Student: The target is a gammaproteobacterial SMP-30/Gluconolactonase/LRE-like region domain-containing protein: MSETSIWSGEILSLGEGPLTHHLRGSLIWVDINEARLYERAWDENITRVTVLEVLPSAAGIVDDATVLLATETDMRTLNLDTGVQETLIAFPHDDEMRANDGRVHPSGAFWIGTMAKDGRGRPGAIYRLFEGELSLMIEDVVTPNSICFAADGTFAYYTDTPTMSIMKVPTDPKTGEISGKARVFVKVEGVPGGPDGSVTDSEGNLWNARWGGSSIDVYSPAGERIHAYKVPVRQPTCPSFVGPDLDRIVTTSASVGLSDPDPLHDGATIELHVPAKGRPEPIVKL

The starting design is a 64-residue minibinder: MKNLKDLSKDDKVKIIFYILDKETGRPLTPIVLELTPDELINSIEILESDGDKYIFEKGKLRKL

A model of the two together, with the target as the first chain:
């Protein structure tokens, strides 16, 4: 049996933000650079793409028709059926910045990172949206990634990819606010690539995409790397659990920056044929 | 400073349907629509891609 297969064959420049929308029975993901939002239901061979006028990066579930969408300028609602959008709150930055990784905390708070569009300019940050208020939580983050949470909301993971370190920080389970000092959880060393997106499974293991390392690595809650799953894409970006039982796993990927991408795989969304069990994503509390 | 308008019920949304051939796994010719939100929900159309017929109904595409 193949160790991987193509989940979706559309070649993305910067595939990111995979969100399992359990109320819809579908995966949602974006191409940041091409300003597109993708959706495909579990057992379908047709992918619906909404063309946007802003760079999207991450989304959270609001209801069966609606997501909260982080964009280069703001966070907004998007009705996935009609395409209607409504701006909720602007990021406090100019047009050299954009959003990147983000996820809903079990409290319903939305964590969202920002970064320079050129990837090397001035640093961005990680913000929290909760009860209509956008607050700054972590300053001076060049490339925010790996934002995900313990099931009980008592801590978060995050990284600034250039640091090659995945951080762990306590959070208030009722508000999603940082409640203690951040510590290094894992130093990514001795392996190719840097830490990109992450998600936690039903056992609290951290599944991390290794940008430039052709791997999805799995870390135990104690920080031990218990698996290193090879993938047929050089730049996997973020894993997500899929299917009605959340027992399958995919990763988005990126073709951007590759001089000789594999035309079939680099930028596609890849399913891994490995033991997996995820949890439903929390719903945003607007 | 960028000021982006909300997308309203009067604006057209561009939707692309990418289709994989179930037998070969190869991508077929995409179907592209530009419709208002009301048209996305209410329109019923018969469309073709690579010799196959599809129905667009309630914002979704399925093969006939």
């Amino acid at each position: 049996m193949s160790e991987t297969s193509i989940w979706s064959g559309e070649i993305l420049s910067l595939g990111e933000g995979p969100l399992t929308h359990h109320l819809r029975g579908s995966l949602i993901w974006v191409d940041i650079n091409e300003a597109r939002l993708y959706e495909r239901a579990w057992d379908e061979n047709i992918t619906r793409v909404t063309v946007l006028e802003v760079l999207p990066s991450a989304a959270g579930i609001v209801d069966d028709a609606t997501v909260l969408l982080a964009t280069e300028t703001d966070m907004r609602t998007l009705n996935l059926d009609t395409g209607v959008q409504e701006t909720l709150i602007a990021f406090p930055h100019d047009d050299e910045m954009r959003a990147n990784d983000g996820r809903v905390h079990p409290s319903g708070a939305f964590w969202i990172g920002t970064m320079a569009k050129d990837g090397r300019g001035r640093p961005g940050a990680i913000y929290r949206l909760f009860e209509g208020e956008l607050s700054l939580m972590i300053e001076d983050v060049v490339t925010p990634n790996s934002i995900c949470f313990a099931a009980d909301g008592t801590f978060a993971y995050y990284t600034d990819t250039p640091t090659m370190s995945i951080m762990k920080v306590p959070t208030d389970p009722k508000t999603g606010e940082i409640s203690g000092k951040a510590r290094v959880f894992v130093k990514v060393e001795g392996v190719p690539g840097g830490p990109d997106g992450s998600v936690t499974d039903s056992e609290g293991n951290l599944w991390n995409a290794r940008w430039g390392g052709s791997s999805i690595d799995v870390y135990s809650p104690a920080g031990e790397r218990i698996h290193a799953y090879k993938v047929p894409v050089r730049q996997p970006t973020c894993p997500s659990f899929v299917g009605p039982d959340l027992d399958r796993i995919v990763t988005t990927s990126a073709s951007v920056g590759l001089s000789d991408p594999d035309p079939l795989h680099d930028g596609a969304t890849i399913e891994l044929h490995v033991p997996a069990k995820g949890r439903p994503e929390p719903i945003v509390k607007l | 400073m960028k000021n982006l308008k909300d997308l309203s019920k009067d604006d057209k949304v561009k939707i692309i349907f990418y289709i994989l051939d179930k037998e070969t796994g190869r991508p077929l010719t995409p179907i592209v629509l530009e419709l208002t939100p009301d048209e996305l929900i209410n329109s019923i159309e018969i469309l073709e891609s690579d010799g196959d017929k599809y129905i667009f109904e309630k914002g979704k595409l399925r093969k006939l």

Where do they meet?

Tutor: The binder's first strand pairs with the target strand around Thr47, Val49 and Val51, while its side chains rest on the target's Ile46, Arg48 and Thr50. A binder helix lies against the target's Thr82, and the N-terminal loop reaches target residues 85 to 87. Every structure here, and every gain, loss or tie, is a computed estimate rather than a measurement. Each mutant of the binder is compared with the baseline, the best design so far.

Student: What happens on changing isoleucine 19 to threonine?

Tutor: Predicted binding stays about the same. Ile19 rests on the target's Ile46, and threonine keeps that contact while also touching Asn45. Both side chains branch at the beta carbon, which suits a strand and may explain why the more polar one is tolerated.

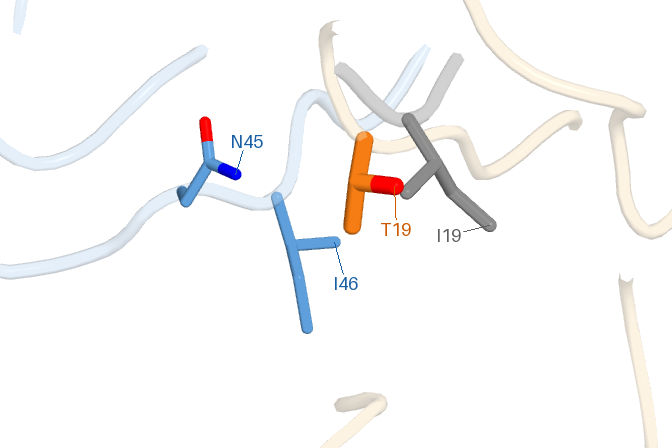
Isoleucine 19 to threonine beside target Asn45 and Ile46, with the old side chain gray, the new one orange and target residues blue. Here and below, any dashes link polar atoms that lie close in one sampled model; the text follows the consensus of the predictions, so the two can differ.

Student: And arginine 62 to isoleucine?

Tutor: It is computed to be neutral. Arg62, on the binder's fifth strand, only grazes the target's Ile46, and isoleucine makes no lasting contact, so there seems little to gain or lose here.

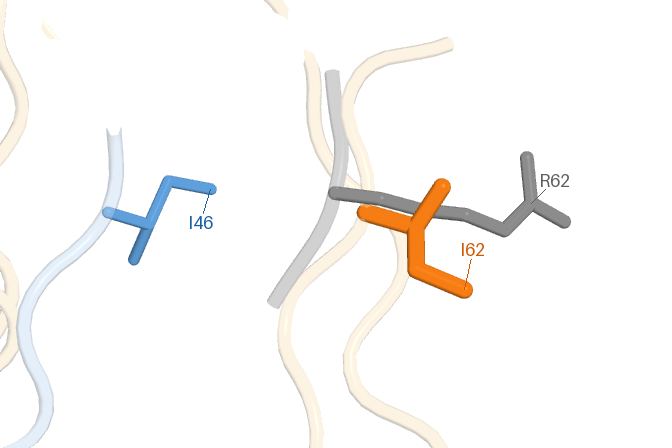
Arginine 62 to isoleucine, with target Ile46.

Student: What about glycine 59 to glutamate?

Tutor: That is predicted to weaken binding sharply. Gly59 sits in a loop, where its backbone hydrogen-bonds to the target's Arg48. The mutant has no reliable bound arrangement, so its contacts are unknown. Glutamate might seem a natural partner for arginine, but the loop may need glycine's small size or unusual backbone angles.

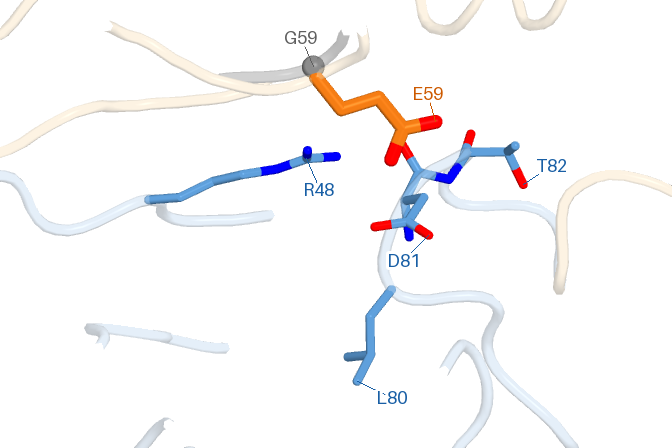
Glycine 59 to glutamate, laid onto the baseline pose, with target Arg48, Leu80, Asp81 and Thr82.

Student: How does isoleucine 16 to proline fare?

Tutor: The modelled interaction gets weaker. Ile16 pairs its backbone with the target's Val49 and leans on Val51. Proline retains a backbone bond to Val49 and now rests on it instead of Val51. The binder shifts, gaining contacts at its Leu20 but losing those from its N-terminal loop to target Gln85, Glu86 and Thr87. Proline's rigid ring and missing amide hydrogen probably suit this paired strand poorly.

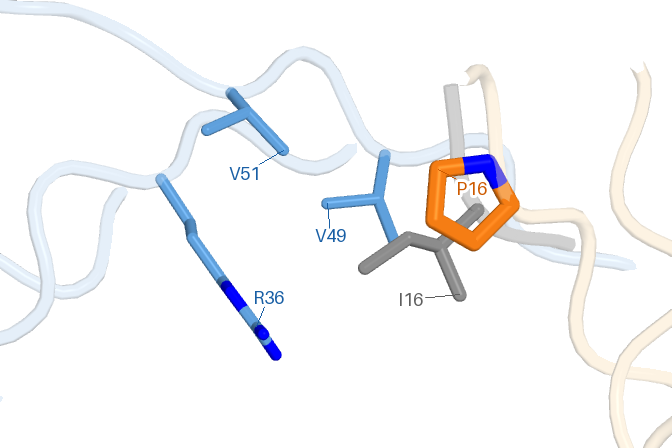
Isoleucine 16 to proline, with target Arg36, Val49 and Val51.

Student: What does lysine 22 to arginine do?

Tutor: It performs like the baseline in silico. Lys22, in the loop after the first strand, touches the target's Asn45. Arginine does too, and adds hydrogen bonds to Asn45 and the backbone of target Asp43. Such bonds may do little more than replace bonds to water.

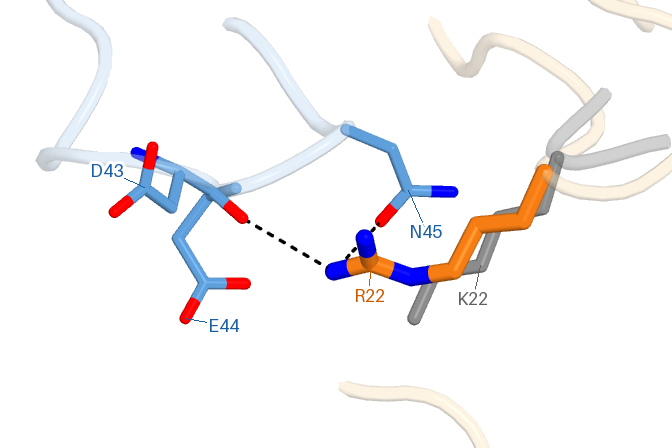
Lysine 22 to arginine, with target Asp43, Glu44 and Asn45.

Student: And isoleucine 15 to valine?

Tutor: Predicted binding is essentially unchanged. Ile15 lies against the target's Arg48 and Thr50. The shorter valine keeps only Arg48, and the binder's Leu7 loses its backbone bond to target Gln85. Those contacts appear dispensable, at least with a beta-branched residue still in the strand.

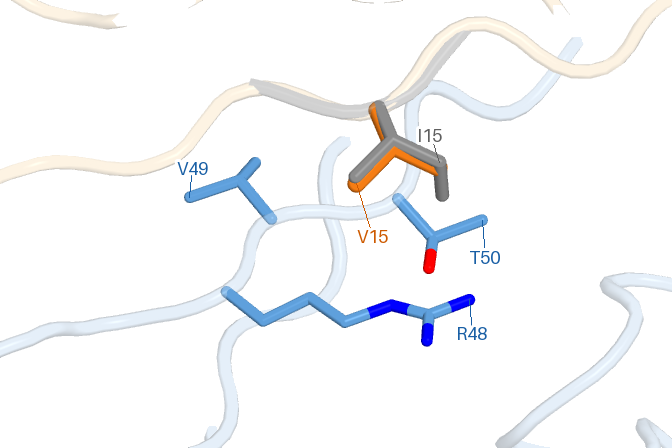
Isoleucine 15 to valine, with target Arg48, Val49 and Thr50.

Student: What about leucine 61 to phenylalanine?

Tutor: This is computed to be strongly unfavorable. Both residues reach the target's Ile46 from the fifth strand, but with phenylalanine the binder moves. Its Leu7 loses the backbone bond to target Gln85, and its Ile41 leaves target Asp81. The ring may be too bulky for the space that leucine fills.

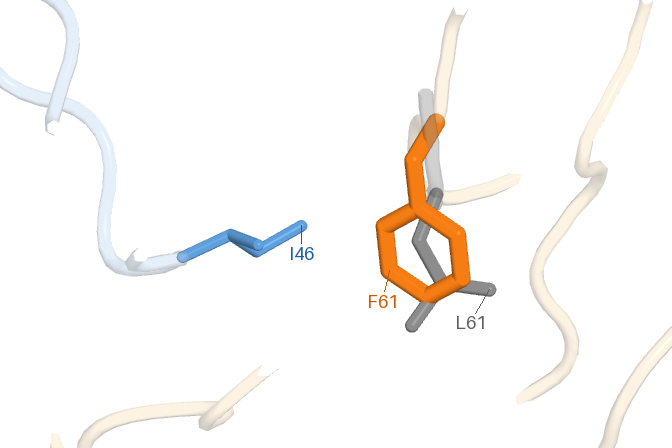
Leucine 61 to phenylalanine, with target Ile46.

Student: How about isoleucine 41 to tyrosine?

Tutor: The modelled interaction holds about steady. From the helix, Ile41 touches the target's Asp81 and Thr82, whereas tyrosine touches only Thr82. This spot seems to have room for a ring without rewarding it.

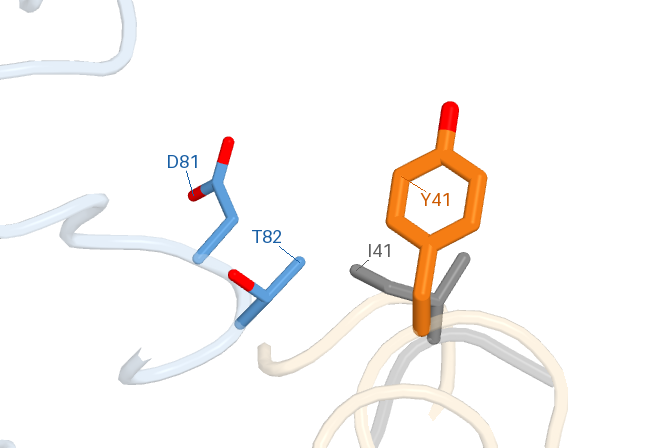
Isoleucine 41 to tyrosine, with target Asp81 and Thr82.

Student: What comes of phenylalanine 17 to alanine?

Tutor: The mutant underperforms badly in silico. Phe17, midway along the first strand, covers the target's Ile46 and Arg48, and with alanine no dependable complex emerges. An aromatic ring can lie against both isoleucine and arginine's long side chain, so removing it probably hollows out the interface, and perhaps the binder's own core.

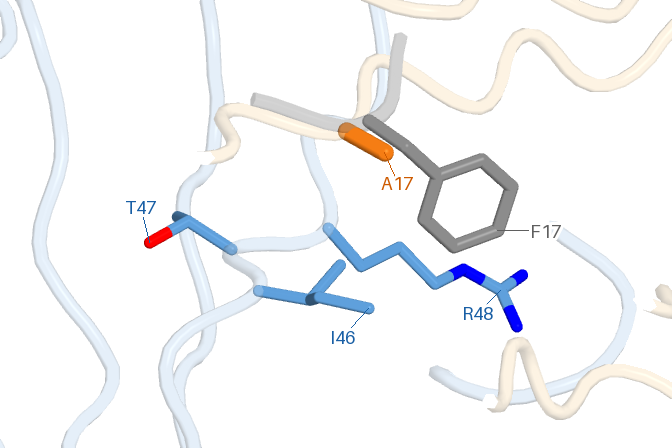
Phenylalanine 17 to alanine, laid onto the baseline pose, with target Ile46, Thr47 and Arg48.

Student: And tyrosine 18 to glutamine?

Tutor: It has little predicted effect on binding. Tyr18 pairs its backbone with the target's Thr47 and touches Glu10, Tyr38 and Val49. Glutamine keeps all but the Tyr38 contact and adds a hydrogen bond to Glu10, which may offset the lost ring. None of the changes so far is carried forward.

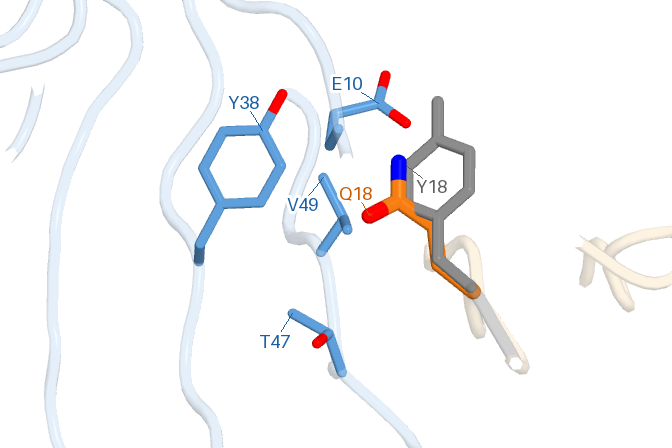
Tyrosine 18 to glutamine, with target Glu10, Tyr38, Thr47 and Val49.

Student: What does aspartate 6 to histidine do?

Tutor: It is predicted to strengthen binding, and this mutant becomes the baseline. Asp6, in the N-terminal loop, hydrogen-bonds to the target's Thr87 and touches Glu86. Histidine gives up those bonds and lies against Gln85 and Glu86, while the binder's Leu7 loses its backbone bond to Gln85. Removing a negative charge beside a glutamate plausibly outweighs the losses.

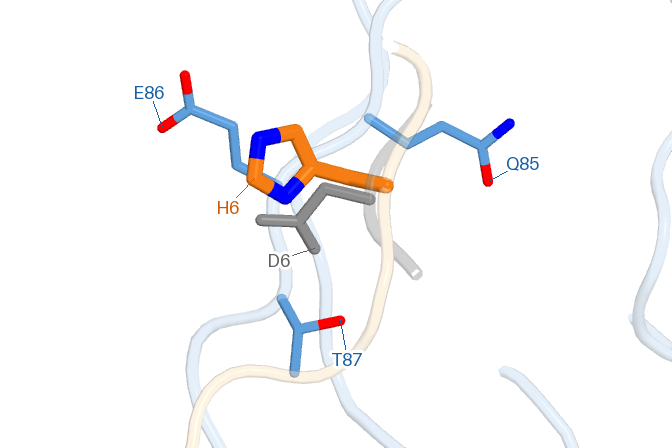
Aspartate 6 to histidine, with target Gln85, Glu86 and Thr87.

Student: What about glycine 59 to glutamine?

Tutor: The modelled interaction gets much weaker. Where glycine's backbone bonds to the target's Arg48, glutamine leaves the binder without a trustworthy placement, as glutamate does. Since glutamine is uncharged, crowding or backbone strain explains the pair better than charge.

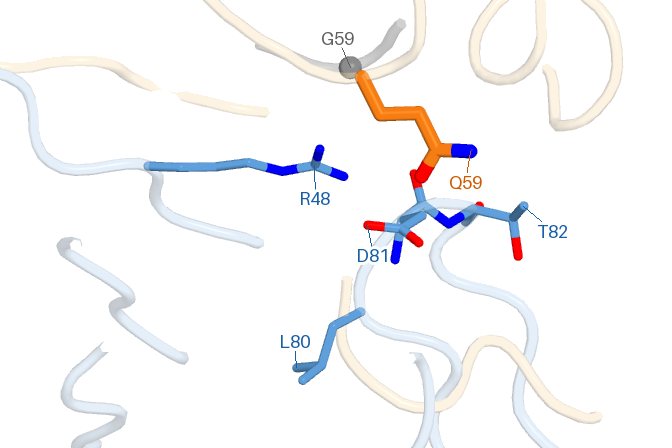
Glycine 59 to glutamine, laid onto the baseline pose, with target Arg48, Leu80, Asp81 and Thr82.

Student: And isoleucine 15 to leucine?

Tutor: That is computed to be unfavorable. Leucine touches the same target residues, Arg48 and Thr50, so the contacts do not explain it. Given that valine is tolerated in the starting design, this strand position may prefer beta branching, which leucine lacks.

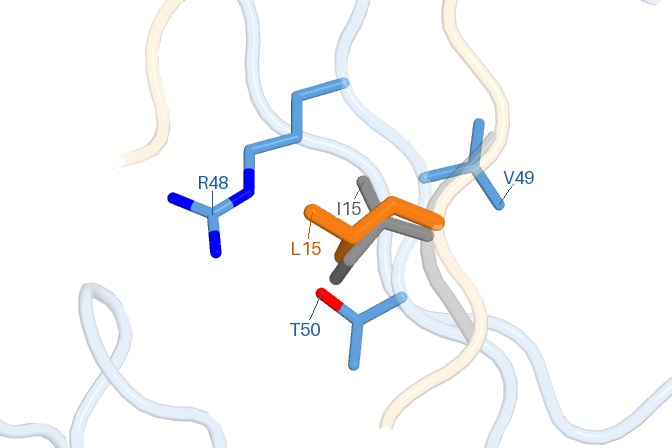
Isoleucine 15 to leucine, with target Arg48, Val49 and Thr50.

Student: How does valine 13 to alanine do?

Tutor: It underperforms the baseline in silico. Val13, early in the first strand, sits against the target's Gly83, whereas alanine merely brushes Thr82. The binder's His6 gains a hydrogen bond to target Arg76, but apparently that cannot make up for the looser fit.

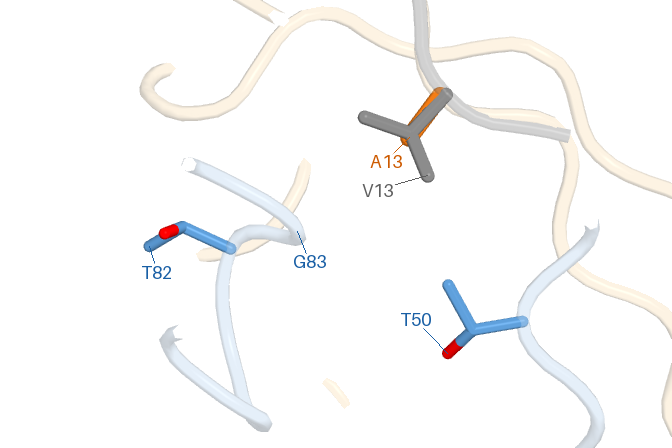
Valine 13 to alanine, with target Thr50, Thr82 and Gly83.

Student: What happens with lysine 14 to tyrosine?

Tutor: Predicted binding weakens greatly. Tyrosine, like lysine, pairs its backbone with the target's Val51 and rests against it, so the contacts leave the drop unexplained. Lysine's charge or flexibility might matter, but that is a guess.

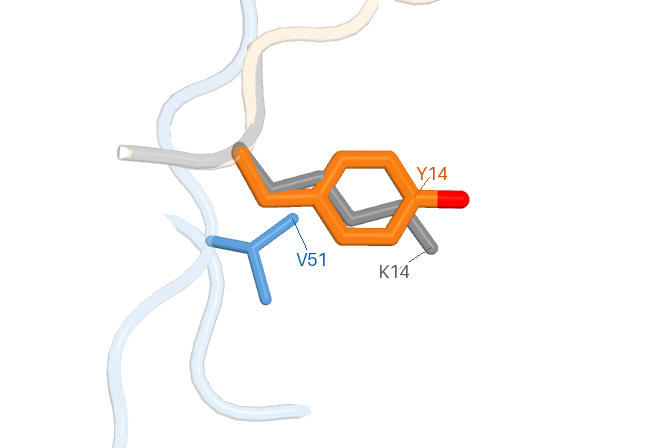
Lysine 14 to tyrosine, with target Val51.

Student: And valine 13 to tyrosine?

Tutor: The change is computed to be highly unfavorable. The binder shifts, and tyrosine ends up away from the target's Gly83, just grazing Asn45. The binder's His6, Ile15 and Ile19 lose touch with target Glu86, Thr50 and Ile46, respectively. Taken with alanine, this suggests a pocket sized for valine, which alanine underfills and tyrosine overfills.

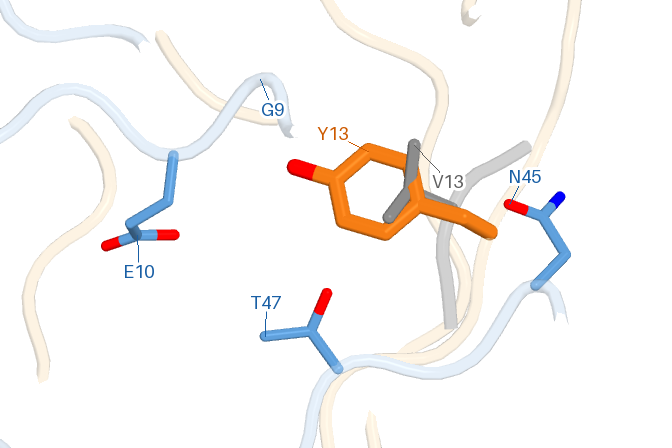
Valine 13 to tyrosine, with the old binder laid onto the new pose and target Gly9, Glu10, Asn45 and Thr47.

Student: What about leucine 4 to glycine?

Tutor: The modelled interaction gets stronger, and the change is kept. In the baseline, Leu4 of the N-terminal loop touches the target's Asp74 and Thr87. Glycine makes no persistent contact, but at the far end of the first strand the binder's Leu20 now nestles against target Ser8, Arg40 and Asn45. Perhaps a freer terminus lets the binder settle better, though the proline mutant gains those contacts too, so they alone guarantee nothing.

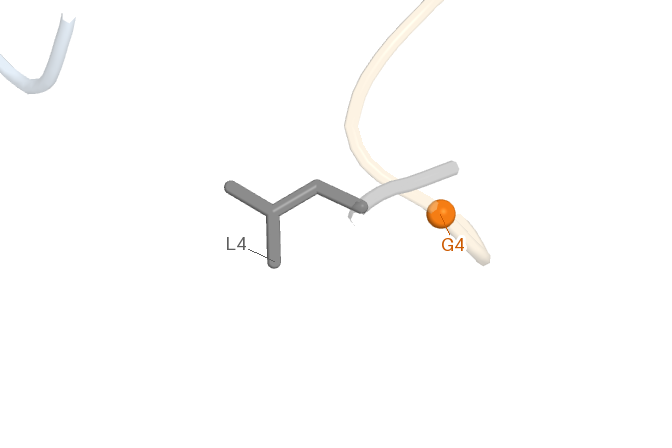
Leucine 4 to glycine, with the old binder laid onto the new pose and no target residue close enough to draw.

Student: Which design is best overall?

Tutor: The one combining aspartate 6 to histidine with leucine 4 to glycine. It is predicted to bind far more strongly than the start, with a confidently modelled interface in which binder residues 25 to 27 also reach the target's Gly9, Glu10 and Leu264.

Its sequence is: MKNGKHLSKDDKVKIIFYILDKETGRPLTPIVLELTPDELINSIEILESDGDKYIFEKGKLRKL

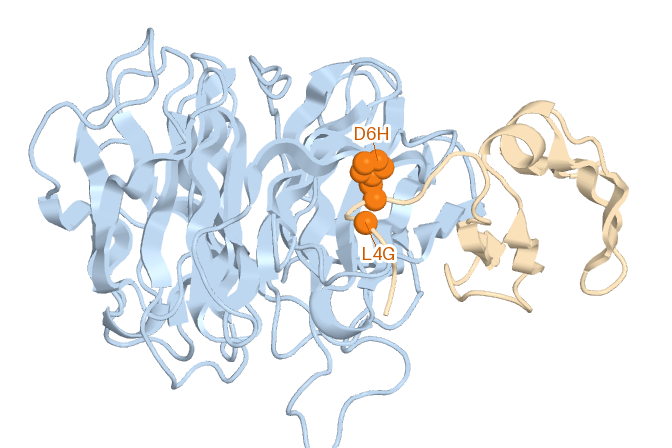
The whole final complex, with the target pale blue, the binder pale orange and the side chains that differ from the start as orange spheres.

Student: So what does this target want from a binder?

Tutor: The predictions favor a strand in which binder residues 14, 16, 18 and 20 pair their backbones with the target's Val51, Val49, Thr47 and Asn45. Around the target's Ile46 and Arg48, they favor the binder's aromatic Phe17, a leucine at 61 and a glycine at 59. Valine suits binder position 13, lysine 14, and a beta-branched side chain 15. In the N-terminal loop, histidine at 6 is preferred to aspartate, and glycine at 4 to leucine. Positions 18, 19, 22, 41 and 62 accept the alternatives tried, without gain.

The predictions argue against proline at 16, glutamate or glutamine at 59, rings at 13, 14 or 61, leucine at 15, and trimming 13 or 17 to alanine. Overall, a close fit along the paired strand appears to count for more than extra side-chain hydrogen bonds.